# Tuning a nanobody against a lupin X8 domain

The target is an X8 domain-containing protein from Lupinus angustifolius.

Target sequence: MGSCNSSSWCIAKYLANDTELKNNILYVCDFLDDCKLIQPGGSCFIPDTLINHASVVMNEYYAKKGRNTWNCYFSGSGLITQSDPSYGSCKYA

Starting nanobody, numbered sequentially along the chain: QVQLQESGGGLVQPGGSLTLSCAASGYTFYPFAMGWFRQAPGKENEGVAAIKIRRGTTTYADSVKGRFTISRDNAKDTVYLRMNSLKPEDTAIYYCASKGLTESSGYLKWYWGQGTQVTVSS

Here is the predicted structure of the unmutated complex.
Amino acid sequence: MGSCNSSSWCIAKYLANDTELKNNILYVCDFLDDCKLIQPGGSCFIPDTLINHASVVMNEYYAKKGRNTWNCYFSGSGLITQSDPSYGSCKYA
Amino acid sequence: QVQLQESGGGLVQPGGSLTLSCAASGYTFYPFAMGWFRQAPGKENEGVAAIKIRRGTTTYADSVKGRFTISRDNAKDTVYLRMNSLKPEDTAIYYCASKGLTESSGYLKWYWGQGTQVTVSS
Repeated sequence: MGSCNSSSWCIAKYLANDTELKNNILYVCDFLDDCKLIQPGGSCFIPDTLINHASVVMNEYYAKKGRNTWNCYFSGSGLITQSDPSYGSCKYA
Repeated sequence: QVQLQESGGGLVQPGGSLTLSCAASGYTFYPFAMGWFRQAPGKENEGVAAIKIRRGTTTYADSVKGRFTISRDNAKDTVYLRMNSLKPEDTAIYYCASKGLTESSGYLKWYWGQGTQVTVSS
């Protein structure tokens, strides 16, 4: 397994607008072929907010692409963090 | 709110052809995917064909591969199901379905049309 910085995650910036967040979700869900984590019943559905759902899928993309800085760009809406954003049942990859 | 309008159903002889249409409205963003499901009397709902709107990727049930073709009109959120070489076992109510983002929280939800009857008989 390649060992990029496994201690980094991609999340949505606090001030990212709704249009950016929706575009990110559609883009990533198409890439991932589904988005079960953020669907009702998924481990990351709660809290049921746009920014939470966008952050989760943006990190799925980031992790799957190799955690390179450009994989978290998302037209300027992504933020790389060294703090694990996981919570409750929701484990960020 | 999302609405789906189907058209094109009817009666056709075995071996014949029919094209179904479905127009989606009420989305604030384009749908993630659109497709067709069918339900014959006494049987469970079965996926027939689907198309992802952004990339155009198509999928088909094994029972219709080579006979049915799904396509889309990008400008109008309309999909078509061209059905060739129809068989009596294709008789069913065909439902248009669309998968799109909910407006408030951005998860993907299925929306369904009312259904259109396709009958294949001699």

All structures and outcomes here are computed predictions about the binding interface, not measurements.

## CDR1, CDR2 and the target helix

The first mutant combines R54I and E103D. Binder R54 rests on target Y27 and forms a salt bridge with target D30, while binder E103 grazes target K22. The model expects binding to fall sharply. No reliable pose emerges; the lost charge pair is a plausible cause, though neither substitution is isolated.

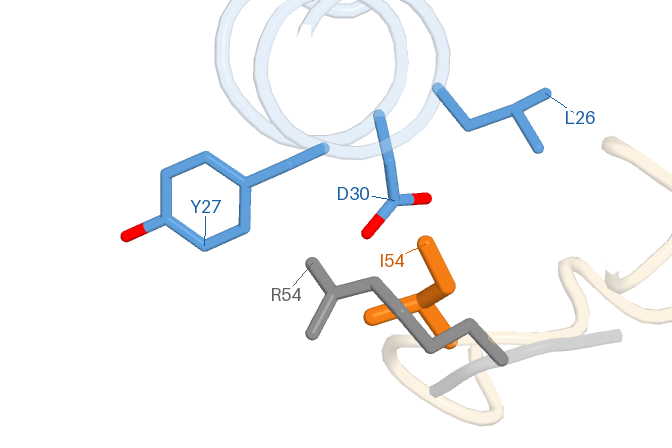
R54I near target L26, Y27 and D30, with the old side chain gray, the new one orange and target residues blue. Throughout, dashed lines are the polar contacts of just the one model drawn; only those that persist from model to model count as bonds in the text.

Next come F29Y and F32L. Binder F29 covers target T19, K22, N23 and L26, and binder F32 covers target L26, C29 and D30. The predicted grip is about as tight as before, so the starting design stays. Binder L32 keeps its contacts, while Y29 retains only target K22 and L26 and binder Y30 leaves L26, suggesting some latitude in this packing.

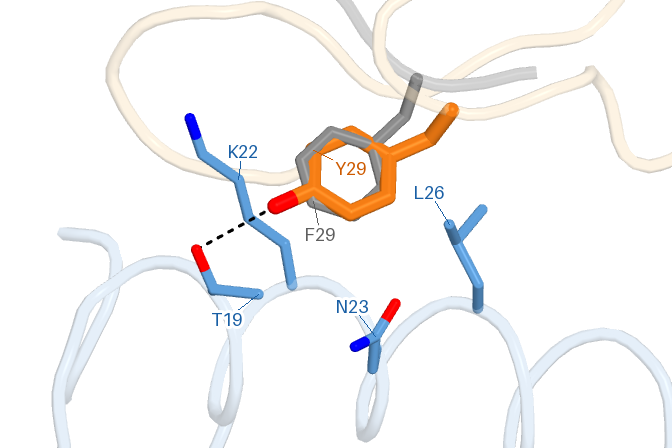
F29Y beside target T19, K22, N23 and L26.

K52R replaces a CDR2 lysine paired with target D33. Binding is expected to increase, making this the running best. The arginine bridges to target D30 as well as D33 and hydrogen-bonds to the D30 backbone, probably helped by its broader charged group.

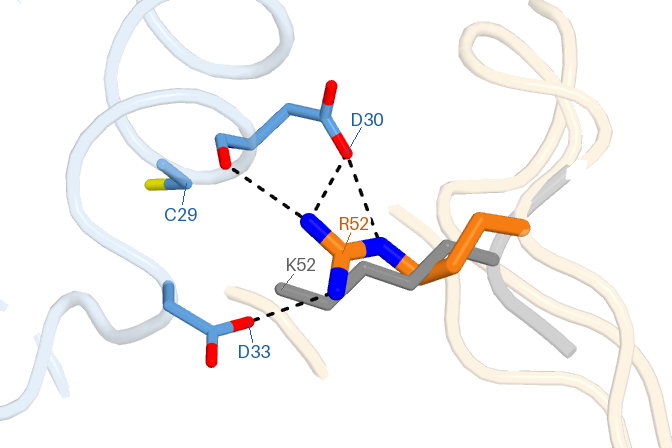
K52R beside target C29, D30 and D33.

## CDR3 and the neighboring loops

Y30G and L101Y alter two residues lying against target L26, with L101 also reaching target K22 and I25. The modelled complex appears far less stable than the running best. It has no dependable pose, perhaps because glycine removes packing or tyrosine crowds the helix.

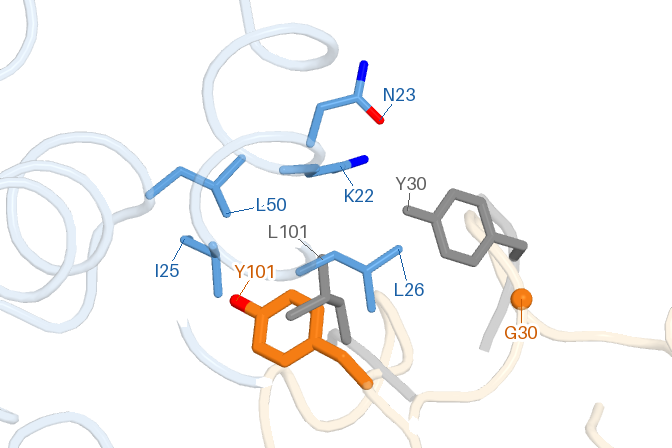
L101Y and Y30G with target K22, N23, I25, L26 and L50.

G106I adds a side chain where glycine skims target I25, I38, L50 and H53. The model expects binding to fall. The isoleucine meets target D48, T49, L50 and H53, but binder S105 loses its hold on D48, so the bulk may displace its neighbor.

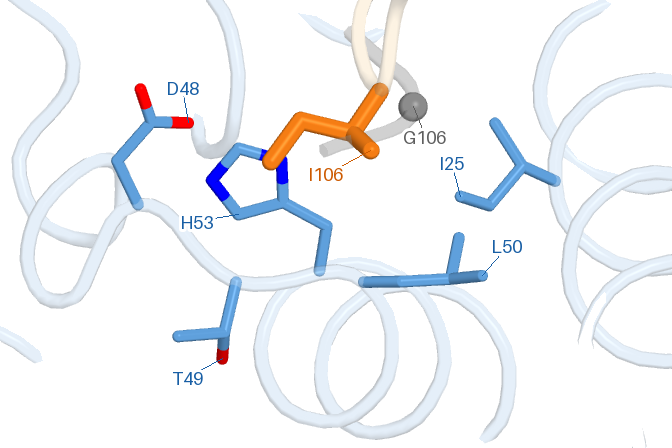
G106I among target I25, D48, T49, L50 and H53.

F32Y and S104Y change a ring resting on target C29 and D30 and a serine grazing target L50. The predicted grip is tighter, and both are carried forward. Binder Y32 adds a hydrogen bond to target D33, binder Y104 bonds backbone to backbone with L50, and the binder's G106 backbone bonds to target Q39 and H53. These gains seem to outweigh contacts lost at binder E103 and S105, though either substitution could be responsible.

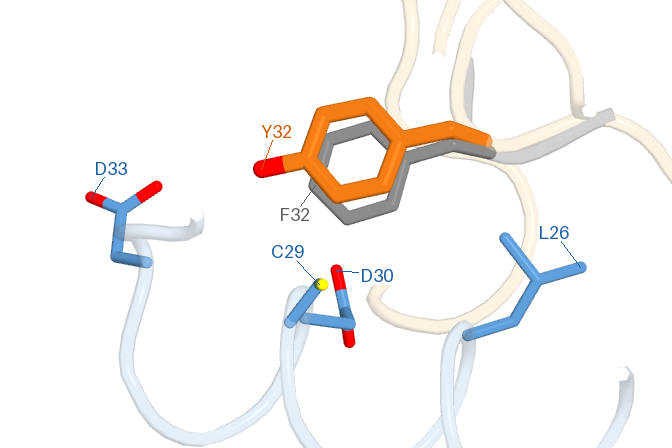
F32Y beside target L26, C29, D30 and D33.

## Around the acidic patch

Y30R and R52K replace a tyrosine on target L26 and an arginine bridging target D30 and D33. Binding is expected to drop far below the running best. Binder R30 still touches L26, but K52 pairs with target D34, and CDR3 loses backbone bonds to target L50 and Q39, suggesting a disturbance across the interface.

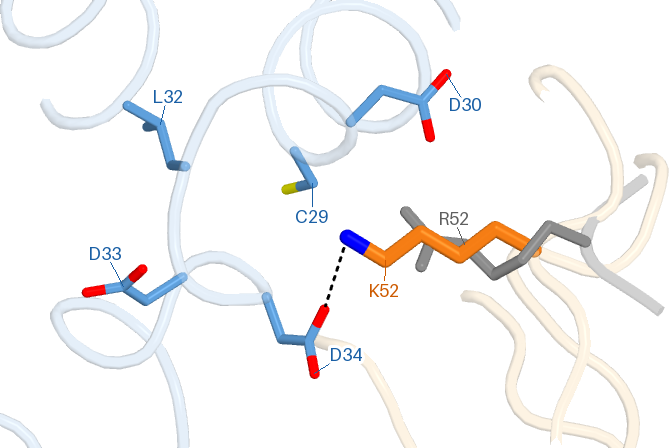
R52K with target C29, D30, L32, D33 and D34.

R54Y and Y104V alter the arginine lying on target Y27 and D30 and the tyrosine whose backbone bonds to target L50. The modelled complex appears less stable. Binder Y54 rests on target L26 and D30, while V104 only brushes target K22. Losing either the charge or the backbone bond could explain this.

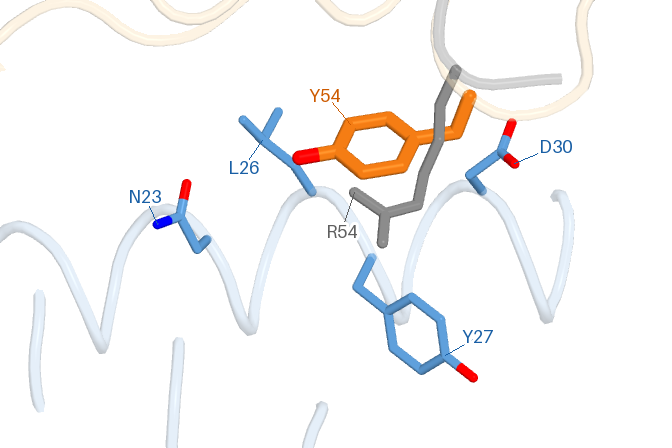
R54Y beside target N23, L26, Y27 and D30.

F29L is paired with R52K. The phenylalanine covers target K22, N23 and L26, and the arginine bridges target D30 and D33. The model expects binding to rise, and this becomes the running best. Binder L29 keeps those contacts and K52 pairs with D33. Binder Y32 loses its D33 bond, but R54 bridges to D30, and T28 and L108 settle against target K22 and Q39, respectively. Since lysine alone fared worse than arginine earlier, leucine may help the loop seat, although it is never tested alone.

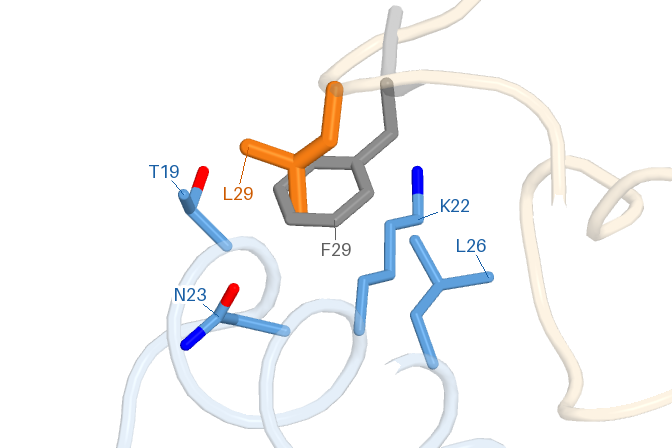
F29L beside target T19, K22, N23 and L26.

## From K22 to the target's loops

T28G and L108V change a threonine hydrogen-bonded to target K22 and a leucine that touches target Q39 and bonds to it through the backbone. The predicted grip is much looser. No convincing pose forms; glycine may slacken CDR1, or branched valine may distort CDR3.

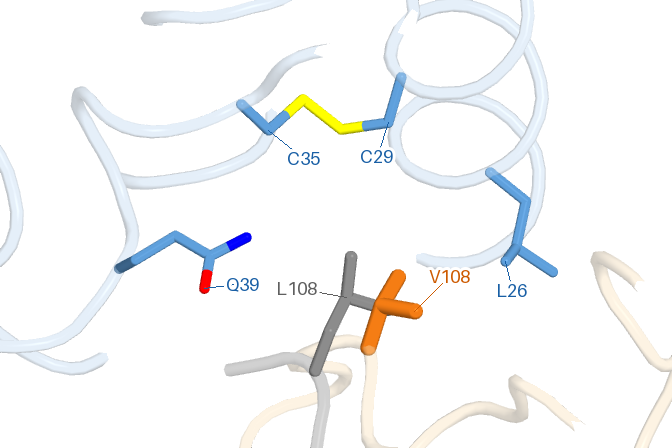
L108V with target L26, C29, C35 and Q39.

Y30R and E103R replace the ring on target L26 and a glutamate whose backbone bonds to target K22. Binding is expected to decrease steeply. That bond survives, but binder R30 only skims target N23 and L26, and binder T28 leaves K22. Both mutants containing Y30R fare badly, casting suspicion on it, though added positive charge near K22 could also hurt.

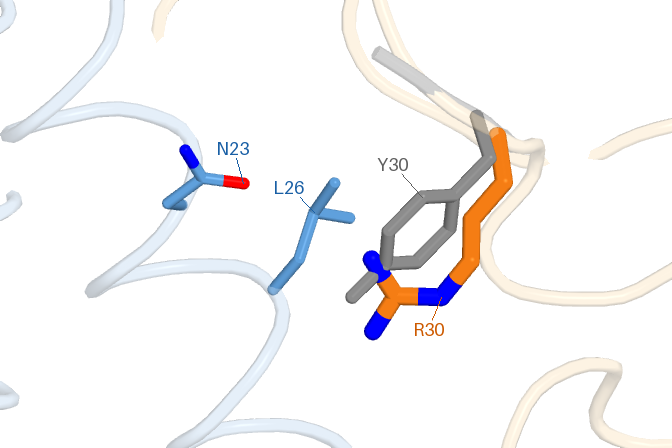
Y30R near target N23 and L26.

S105R and Y107F alter a serine hydrogen-bonded to target D48 and a tyrosine resting on target P40. The modelled complex appears far less stable. There is no trustworthy pose to inspect, but arginine may be too large for the serine's site despite its complementary charge.

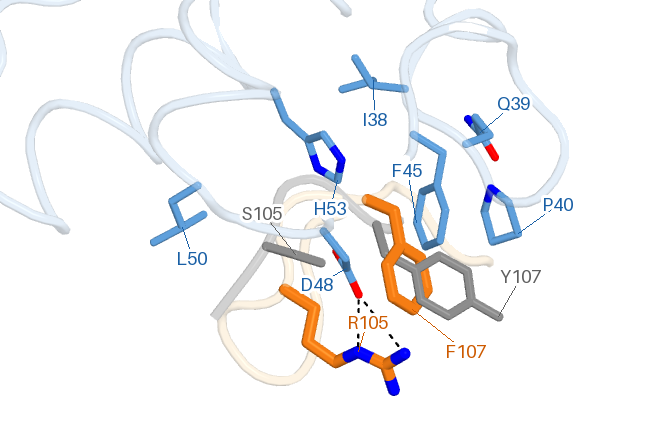
S105R and Y107F with target I38, Q39, P40, F45, D48, L50 and H53.

T28I and L29Y change neighbors that both touch target K22, with L29 also covering target N23 and L26. The model expects binding to fall sharply. Neither new residue holds a steady contact, and binder K52 and R54 lose their salt bridges. Tyrosine was tolerated at position 29 earlier, so the lost threonine hydroxyl or the combined bulk is the likelier problem.

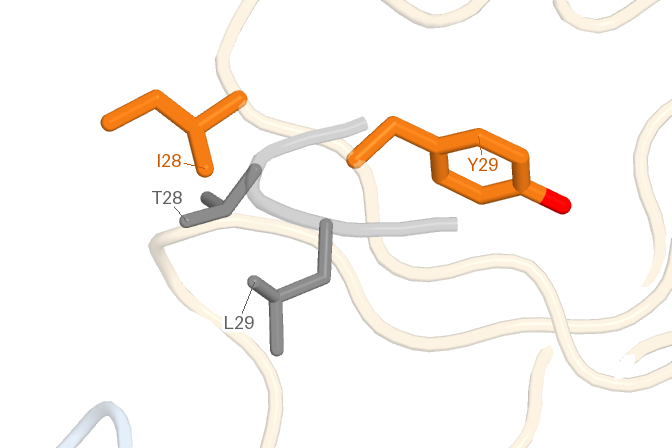
L29Y and T28I, with the previous binder overlaid on the new pose.

## The aspartates and P40

Y30D and K52Q replace the ring on target L26 and the lysine paired with target D33. The predicted grip is far looser. The binder cannot be placed reliably, plausibly because it sheds packing and becomes more negative opposite an acidic surface.

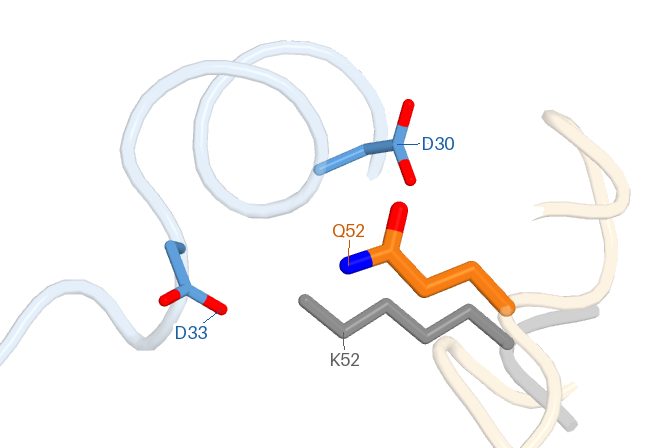
K52Q near target D30 and D33.

R55D and Y107S change an arginine holding both the side chain and backbone of target D30, and the ring on target P40. Binding is expected to drop far below the running best. No clear pose results. Aspartate probably repels D30, and serine offers little surface to the proline.

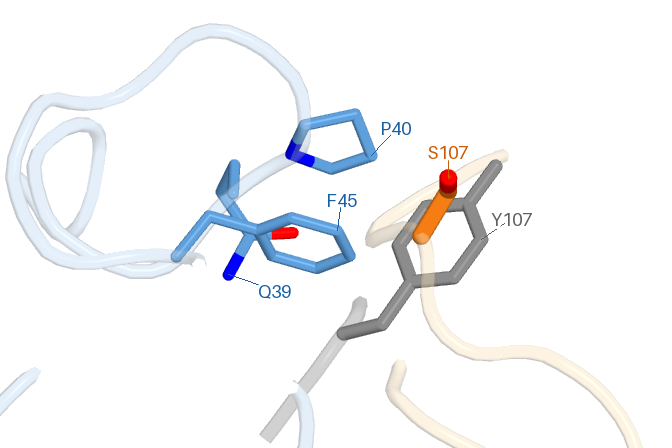
Y107S overlaid on the earlier design's pose, with target Q39, P40 and F45.

## Along the CDR3 backbone

Y32F and G106P alter the ring on target C29 and D30 and the glycine bonded to target Q39 and H53. The modelled complex appears much less stable. Binder F32 keeps its contacts, while P106 presses on target D48, T49 and L50 and loses the Q39 bond. The pose shifts, drawing binder T28 and L29 off target K22. Proline's rigidity and missing amide hydrogen are likely contributors.

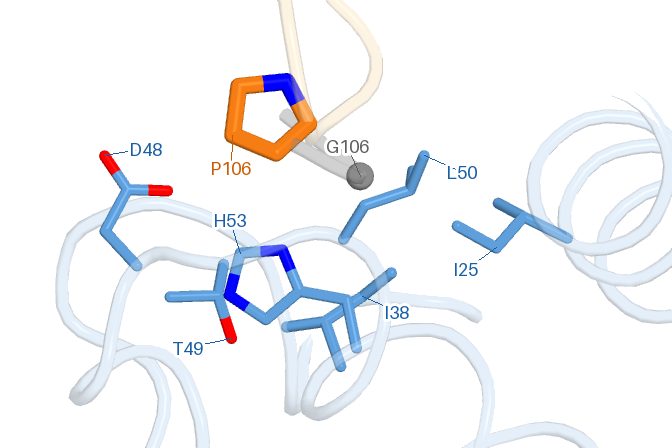
G106P among target I25, I38, D48, T49, L50 and H53.

Y104D replaces the tyrosine whose backbone pairs with target L50. The model expects binding to fall. The aspartate merely grazes L50, and binder G106 loses its backbone bonds, suggesting that this side chain influences how the loop sits.

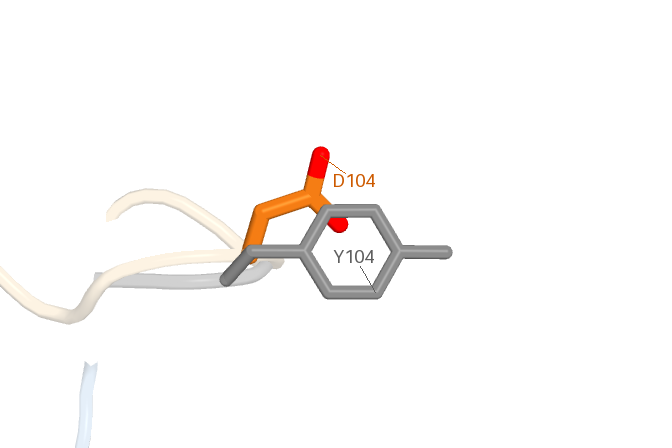
Y104D in the binder's CDR3.

Y104G and Y107F change that same tyrosine and the one on target P40. The predicted grip is looser. Both local contacts persist, yet binder K52, R54 and R55 lose contacts with target D33 and D30. The local contacts do not explain this distant change.

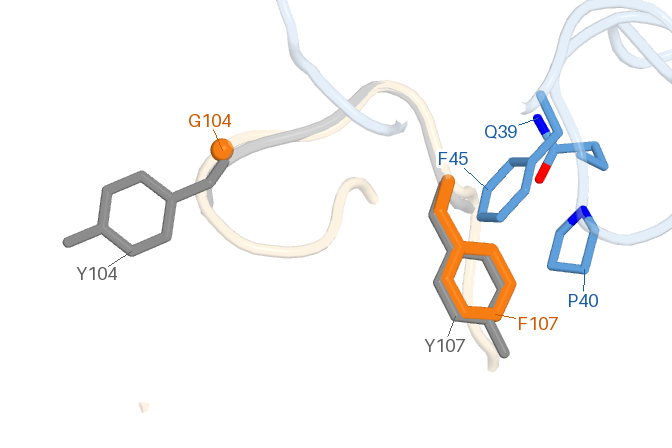
Y107F and Y104G with target Q39, P40 and F45.

L101F and L108R replace one leucine on target K22 and L26 and another on target Q39. Binding is expected to decrease greatly. The pose is uncertain, and either larger side chain may overfill its site.

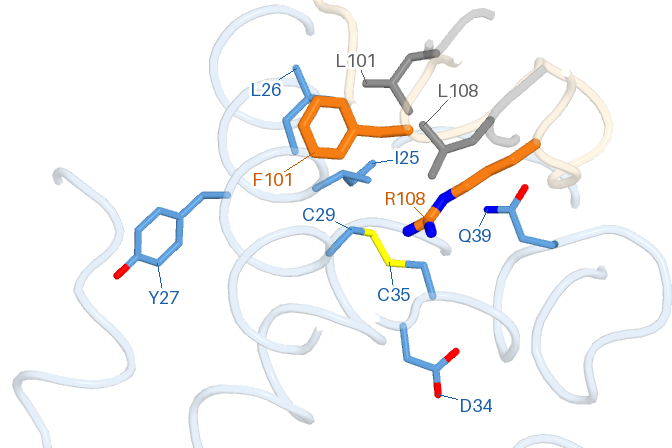
L101F and L108R overlaid on the earlier design's pose, with target I25, L26, Y27, C29, D34, C35 and Q39.

## The whole interface

The overall best design carries F29L, F32Y and S104Y, with position 52 back to lysine, and is predicted to bind far better than the start.

Its sequence: QVQLQESGGGLVQPGGSLTLSCAASGYTLYPYAMGWFRQAPGKENEGVAAIKIRRGTTTYADSVKGRFTISRDNAKDTVYLRMNSLKPEDTAIYYCASKGLTEYSGYLKWYWGQGTQVTVSS

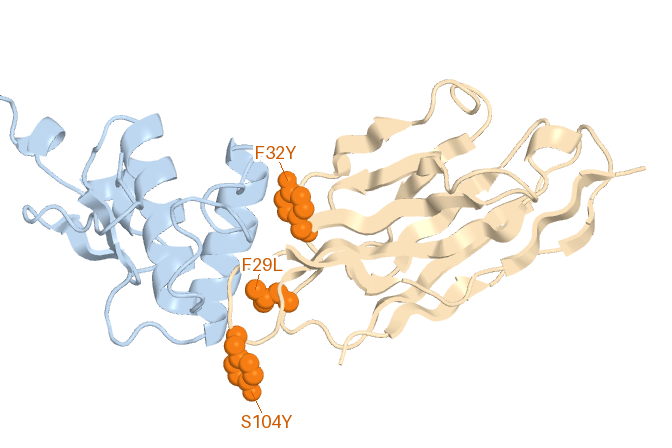
The final complex, with the target pale blue, the binder pale orange and side chains that differ from the start as orange spheres.

Along the target helix from K22 to D30, the predictions favor a small hydrogen-bonding threonine at binder position 28, leucines at 29 and 101, and tyrosines at 30 and 32. Opposite target D30 and D33, they favor positive charge: binder R54, R55 and either lysine or arginine at 52.

Against the target's loops and nearby L50 and H53, they favor a CDR3 whose backbone can lie close enough to hydrogen-bond. In the binder, that means tyrosine at 104, serine at 105 for target D48, glycine at 106, an aromatic ring at 107 for target P40, and leucine at 108 for target Q39.

The predictions disfavor removing positive charge from CDR2, replacing binder Y30 or Y104, adding a side chain at 106, and enlarging 101, 105 or 108. Single substitutions support the advice only at 52, 104 and 106; the rest comes from paired changes and is less certain.